Interviewer: What is the target?

Designer: A DUF1801 domain-containing protein from Bacteroidota, possibly just one domain of it.

Interviewer: The target sequence is: MTNSKLFDKLKSLLKIYEPQLSVVHDKPTNYYLNTAANEKNKKGEFFAAVQVKKNYIAFHLMPVYYYPDLLSTIGDDLKKRMQGKSCFNFNQVEDELFDELSKIITLSFNQYIEFGRISLK

The starting minibinder, 92 residues long, is: NKEARRLRKKAEFYEHQIRKVKRLVKKKISNKTIQARILAAFEKKFKALARLKKALKEAKGDREIKRLKRELRRIKDEIVELFKEALKAIAQ

Modelled complex:
């Protein structure tokens, strides 16, 4: 069963980065962040999202699609929650996995800064 | 040893991230006391990664490699917390 507590916990993993990103949606079922416009990308691009689905919540983290070496920083249990190349699916609160997810988000954000996809304000 | 090589490659990945973030800390954090503290903390982790890579190259057995793997995990966790600290300081 997916609930607002699960959504809020996953959303909270992204909040520290929000001042440096562009909020596209901020709804109880869809928290969607783009990179902000910069010299390299005048419109920004999809960065991460937390989206309620029928039986789970999808955590999208686009940097792992572009920089798959980031996946070497997480263990097999978190990797097993992946659907496709950039999405992690959860149907319950899993604090140990969310701690690990928090860390790959940080490394992902830094990777985007390194390659100019994010410019700090 | 295959595991030792894998762990050294991960250490190199973290070193690369530190190098890039240190440049941003120098550029974006105007409070020189905060800047110096964060840079010194990153330098300490950078040196710890270098020592870890050397230990992995010289490791003689699975027990030592397992110990070094746990140490790399601890260093990674510390680096991530430093990245978050730097980001908060930049955003202020």
């Amino acid at each position: 069963m997916t609930n607002s507590k699960l959504f809020d916990k996953l959303k909270s993993l992204l909040k520290i980065y929000e001042p440096q990103l562009s909020v596209v949606h901020d709804k109880p079922t869809n928290y969607y962040l783009n990179t902000a416009a910069n010299e390299k990308n005048k419109k920004g691009e999809f960065f991460a999202a937390v989206q309620v689905k029928k039986n789970y919540i999808a955590f999208h983290l686009m940097p792992v699609y572009y920089y798959p070496d980031l996946l070497s920083t997480i263990g097999d249990d978190l990797k097993k929650r992946m659907q496709g190349k950039s999405c992690f699916n959860f149907n319950q609160v899993e604090d140990e996995l969310f701690d690990e997810l928090s860390k790959i988000i940080t490394l992902s954000f830094n990777q985007y800064i390194e390659f100019g996809r994010i410019s700090l304000k | 040893n295959k595991e030792a090589r894998r762990l050294r490659k991960k250490a190199e990945f973290y070193e690369h991230q530190i190098r890039k973030v240190k440049r941003l800390v120098k550029k974006k954090i105007s409070n020189k006391t905060i800047q110096a503290r964060i840079l010194a903390a990153f330098e300490k982790k950078f040196k710890a990664l270098a020592r870890l890579k050397k230990a992995l190259k010289e490791a003689k057995g699975d027990r030592e490699i397992k110990r070094l793997k746990r140490e790399l995990r601890r260093i990674k966790d510390e680096i991530v917390e430093l990245f978050k600290e730097a980001l908060k300081a930049i955003a202020q």

Where does it sit?

Designer: Its first and third helices lie against a mostly helical site: target I16 to Q20, L70 to I74, E100 to E114, and the terminal loop around L120. All structures and outcomes here come from computational prediction, not from an assay. Each mutant is compared with the baseline, the best design so far.

Interviewer: Binder K20, on helix 1, rests against target E114. Is K20→N predicted to bind worse?

Designer: No, better, so it becomes the baseline. N20 keeps that contact and hydrogen-bonds to the side chain and backbone of target N110. The short amide seems well placed for polar partners.

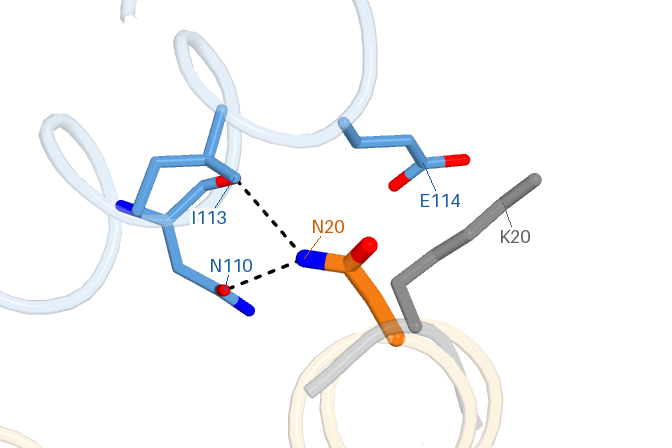
K20→N near target N110, I113 and E114, with the old side chain gray, the new orange and target residues blue. Throughout, dashed lines are the polar contacts of just the one model drawn; the text follows the consensus of the predictions, so the two can differ.

Interviewer: N20→R replaces that amide. In the model, gain, loss or neutral?

Designer: A large loss. Arginine reaches the backbone of target I113 but gives up the N110 bonds. With lysine also trailing asparagine, long cations probably fit poorly here, despite the nearby E114.

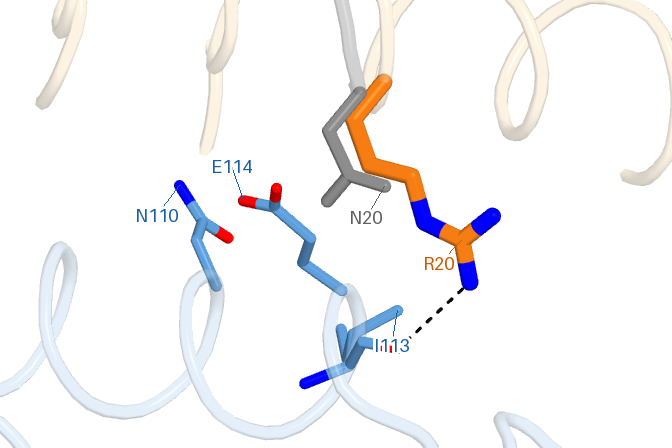
N20→R near target N110, I113 and E114.

Interviewer: Binder K28 lies against target L120 and hydrogen-bonds to its backbone. Might K28→W weaken predicted binding?

Designer: Yes, greatly. No reliable pose emerges, so I can only infer that a rigid indole suits this loop less than a flexible hydrogen-bond donor.

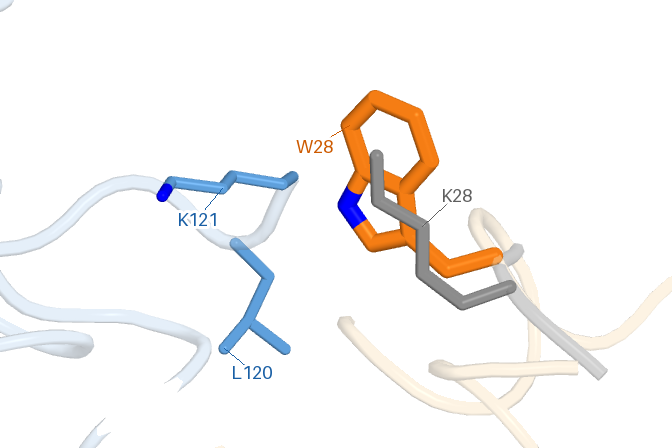
K28→W near target L120 and K121.

Interviewer: Binder F13 sits against target L70, T73 and Q111. How does F13→H affect the computed favourability of binding?

Designer: It drops sharply. Histidine hydrogen-bonds to Q111 but leaves L70 and T73, and binder Y14 and Q17 lose contacts too. This patch apparently prefers a larger, nonpolar ring.

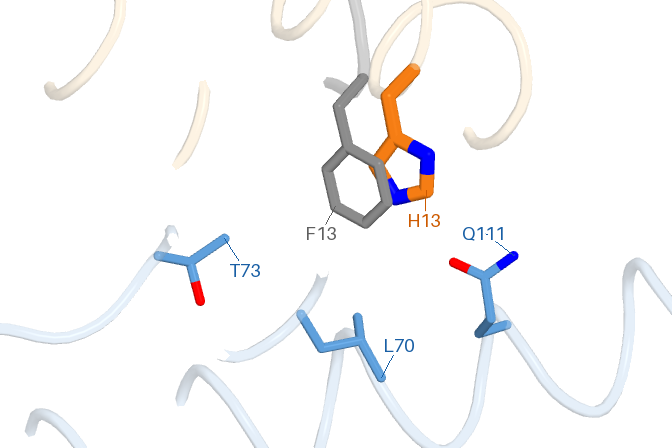
F13→H near target L70, T73 and Q111.

Interviewer: Take L24→P with V80→D. Binder L24 touches target I113 and L120, while V80, on helix 3, touches target K103, T106 and L107. A colleague expects poorer binding. Do the predictions agree?

Designer: Yes, far poorer, with no dependable pose. Proline could disrupt helix 1, and aspartate could bury a charge against L107, but the two effects can't be separated.

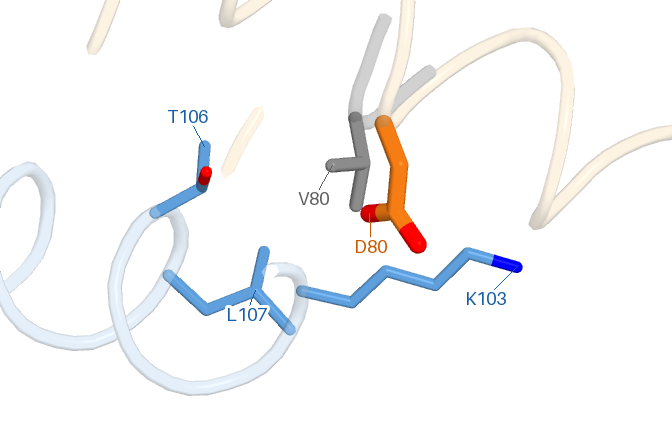
V80→D near target K103, T106 and L107.

Interviewer: What is the computed verdict on F13→V with K28→R, changing the ring on target L70, T73 and Q111 and the lysine on L120?

Designer: Detrimental. V13 only grazes target S72 and T73, whereas R28 keeps its hold on L120 and adds a bond to the K121 backbone. I suspect the missing ring, though neither mutation is isolated.

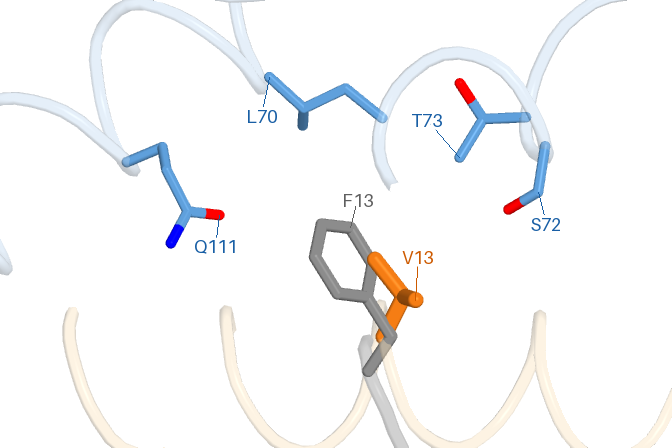
F13→V near target L70, S72, T73 and Q111.

Interviewer: Binder K84 and K88 both touch target I16, and K84 hydrogen-bonds to S102. Is K84→M with K88→Y expected to bind worse?

Designer: Yes, much worse, and the model can't place it with confidence. Methionine cannot donate that bond and tyrosine may crowd I16, but either explanation is a guess.

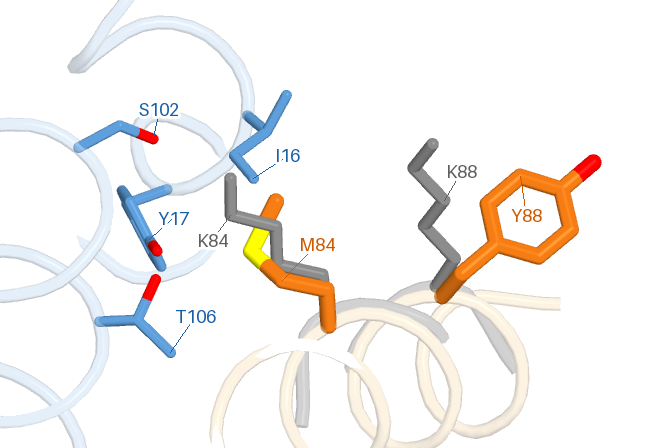
K84→M and K88→Y near target I16, Y17, S102 and T106.

Interviewer: Binder L87 nestles against target I16, Y17 and F109. How would you label the prediction for L87→D?

Designer: A loss. The binder adopts a different pose, with D87 near the like-charged target E114. A carboxylate is probably unwelcome in the hydrophobic patch that leucine filled.

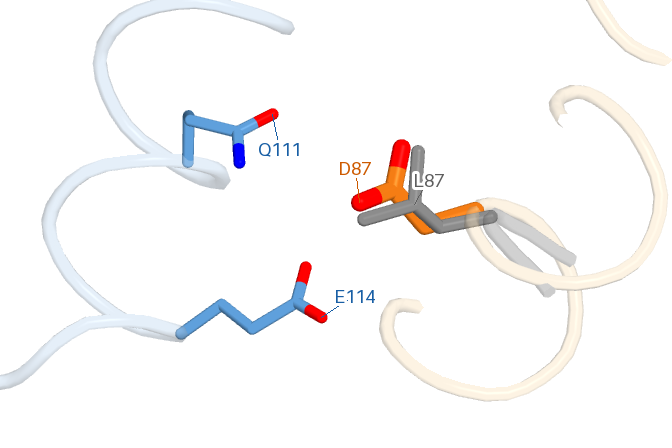
L87→D near target Q111 and E114, with the old binder laid onto the new pose.

Interviewer: Binder K10 hydrogen-bonds to the backbone of target S72, and L24 covers I113 and L120. Does K10→R with L24→R make a weaker binder in the model?

Designer: A stronger one, and both carry forward. R10 keeps the S72 bond. R24 still covers I113 and L120 and adds a hydrogen bond to target N110. Arginine's long stem may stand in for leucine, though the credit belongs to the pair.

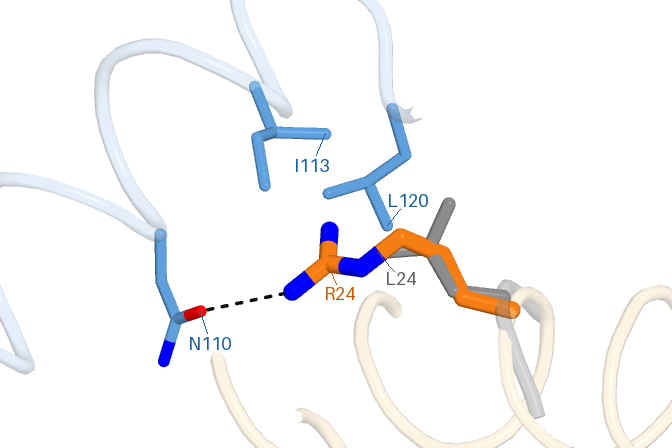
L24→R near target N110, I113 and L120.

Interviewer: Binder Q17 rests on target L107 and hydrogen-bonds to its backbone, N110 and Q111. What does Q17→R do to predicted binding?

Designer: It falls steeply. R17 holds only Q111, and binder F13 slips off target L70. Arginine is probably too large for this spot.

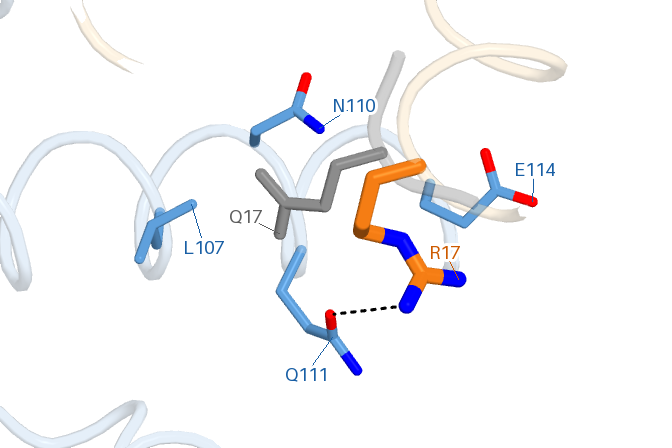
Q17→R near target L107, N110, Q111 and E114.

Interviewer: Y14→L with Q17→F replaces the same glutamine and the binder tyrosine touching target T73. Would my colleague be right to expect a poorer prediction?

Designer: Yes, by a wide margin, with no trustworthy pose. Bulk at 17 may again be the trouble, but removing Y14 could also contribute.

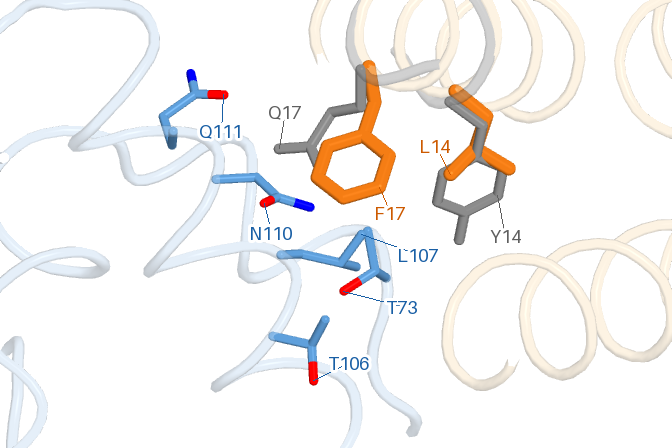
Y14→L and Q17→F near target T73, L107, N110 and Q111, with the mutant laid onto the earlier pose.

Interviewer: Binder K76 hydrogen-bonds to the backbone of target T73. The model's verdict on K76→R?

Designer: Beneficial, making it the new baseline. R76 keeps that bond, lies against target K103 and forms a salt bridge with E100. Binder R73 also pairs with E100, while D77 loses its salt bridge to K103. The broad guanidinium likely helps by serving both T73 and E100.

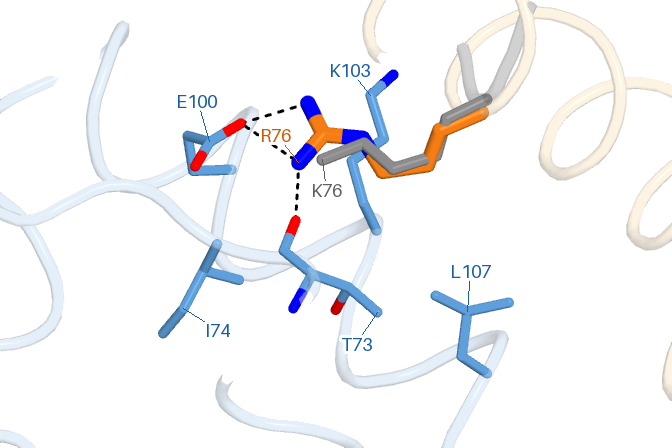
K76→R near target T73, I74, E100, K103 and L107.

Interviewer: Consider Q17→A with R24→Y. Binder Q17 engages target L107, N110 and Q111, and R24 engages N110, I113 and L120. Is predicted binding worse?

Designer: No, about equal, so the baseline stays. Y24 makes the same kinds of contacts as arginine, A17 bonds to N110 through its backbone, and binder N20 shifts its hydrogen bonding from target E114 back to N110. Glutamine at 17 seems dispensable, at least alongside this tyrosine.

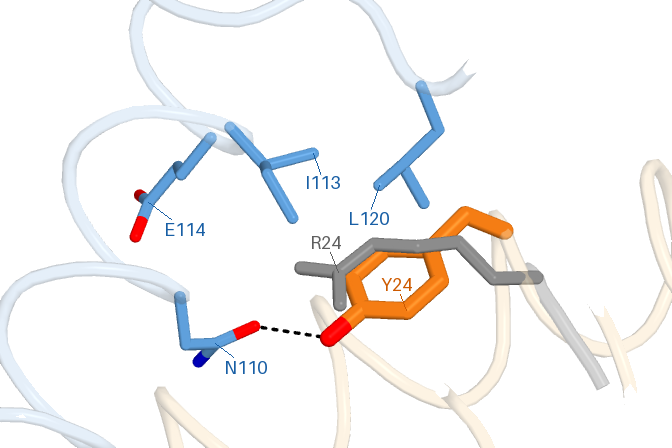
R24→Y near target N110, I113, E114 and L120.

Interviewer: Binder D77 leans on target K103. Is D77→W a computed gain, loss or neutral?

Designer: A heavy loss. Tryptophan still touches K103, but the salt bridge from binder R73 to target E100 disappears. Its bulk may disturb this charged corner, though the contacts hardly explain so large a drop.

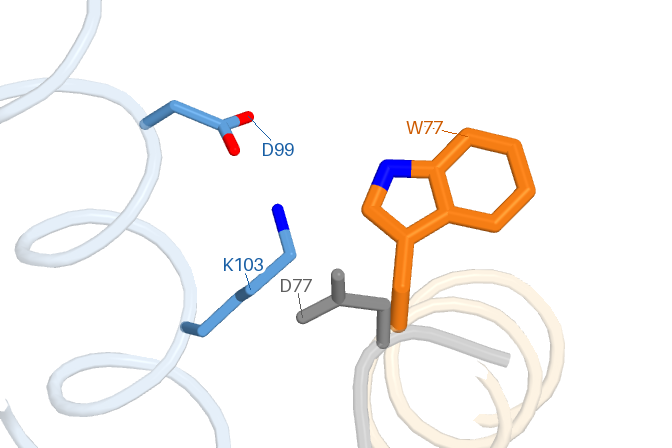
D77→W near target D99 and K103.

Interviewer: Binder R6 has no lasting target contact, and F13 still covers L70, T73 and Q111. Would R6→K with F13→V be predicted to weaken binding?

Designer: Yes, it's weaker. K6 stays uninvolved, and V13 touches only T73. Some contacts appear along helix 1, but binder R73 and R76 both lose target E100, suggesting the binder settles differently.

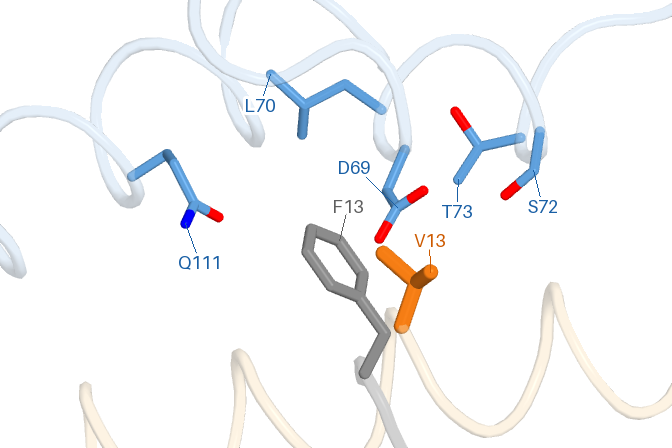
F13→V near target D69, L70, S72, T73 and Q111.

Interviewer: And how does R6→K alone, at that non-contacting position, affect modelled binding?

Designer: It's essentially unaffected, and the baseline stands. Lysine makes no steady contact either, which points to F13→V as the cause of the previous loss.

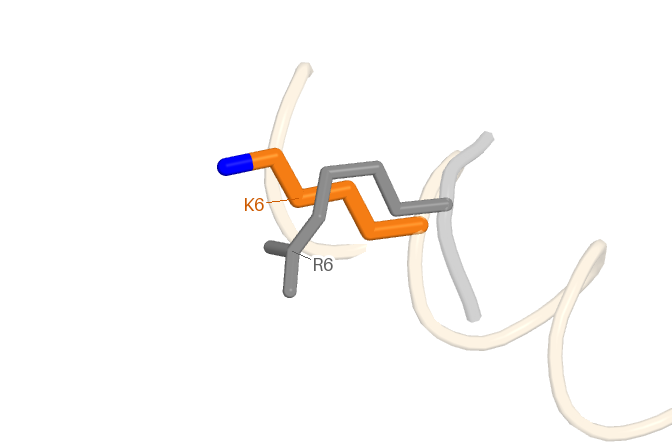
R6→K, with no target residue close enough to be drawn.

Interviewer: Binder A91 has no regular partner on the target. My colleague thinks A91→L will bind more poorly. Is that the prediction?

Designer: No, it's comparable, and isn't kept. L91 reaches target Q20 and binder L87 picks up L120, but K84 loses its bond to S102. These changes may cancel out.

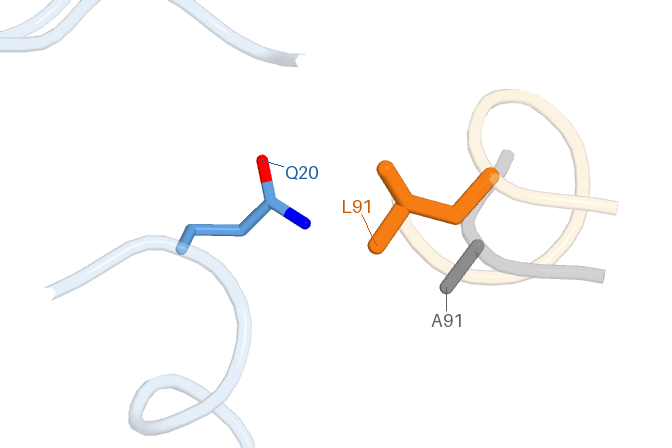
A91→L near target Q20.

Interviewer: Which design is best overall?

Designer: The one carrying K10→R, K20→N, L24→R and K76→R. It is predicted to bind far better than the start, with a confidently modelled interface.

Its sequence is: NKEARRLRKRAEFYEHQIRNVKRRVKKKISNKTIQARILAAFEKKFKALARLKKALKEAKGDREIKRLKRELRRIRDEIVELFKEALKAIAQ

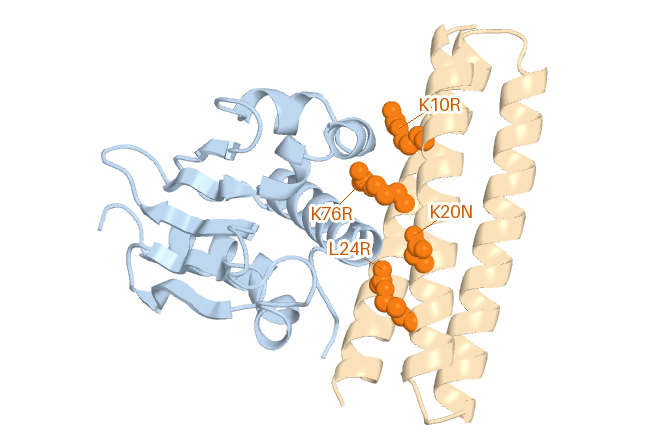
The final complex, with the target pale blue, the binder pale orange and side chains that differ from the start as orange spheres.

Interviewer: So what does this target want from a binder?

Designer: On binder helix 1, the predictions favor phenylalanine at 13, over target L70 and T73, and a short amide at 20, beside N110 and E114. Position 17 takes glutamine, or alanine when paired with Y24. Position 24 suits arginine or tyrosine, which can cover I113 and L120 while bonding to N110, and R10 holds the S72 backbone.

On helix 3, they favor arginine at 76 reaching target E100, with D77 kept beside it. The nonpolar contacts come from binder V80 and F83 on target T106 and L107, and L87 on I16, Y17 and F109. Binder positions 6 and 91 tolerate the changes tried.

They disfavor histidine or valine at 13, bulk at 17, long cations at 20, tryptophan at 28 or 77, and aspartate at 87. Proline at 24, aspartate at 80 and replacing the lysines at 84 and 88 also look risky, though those are judged only in pairs.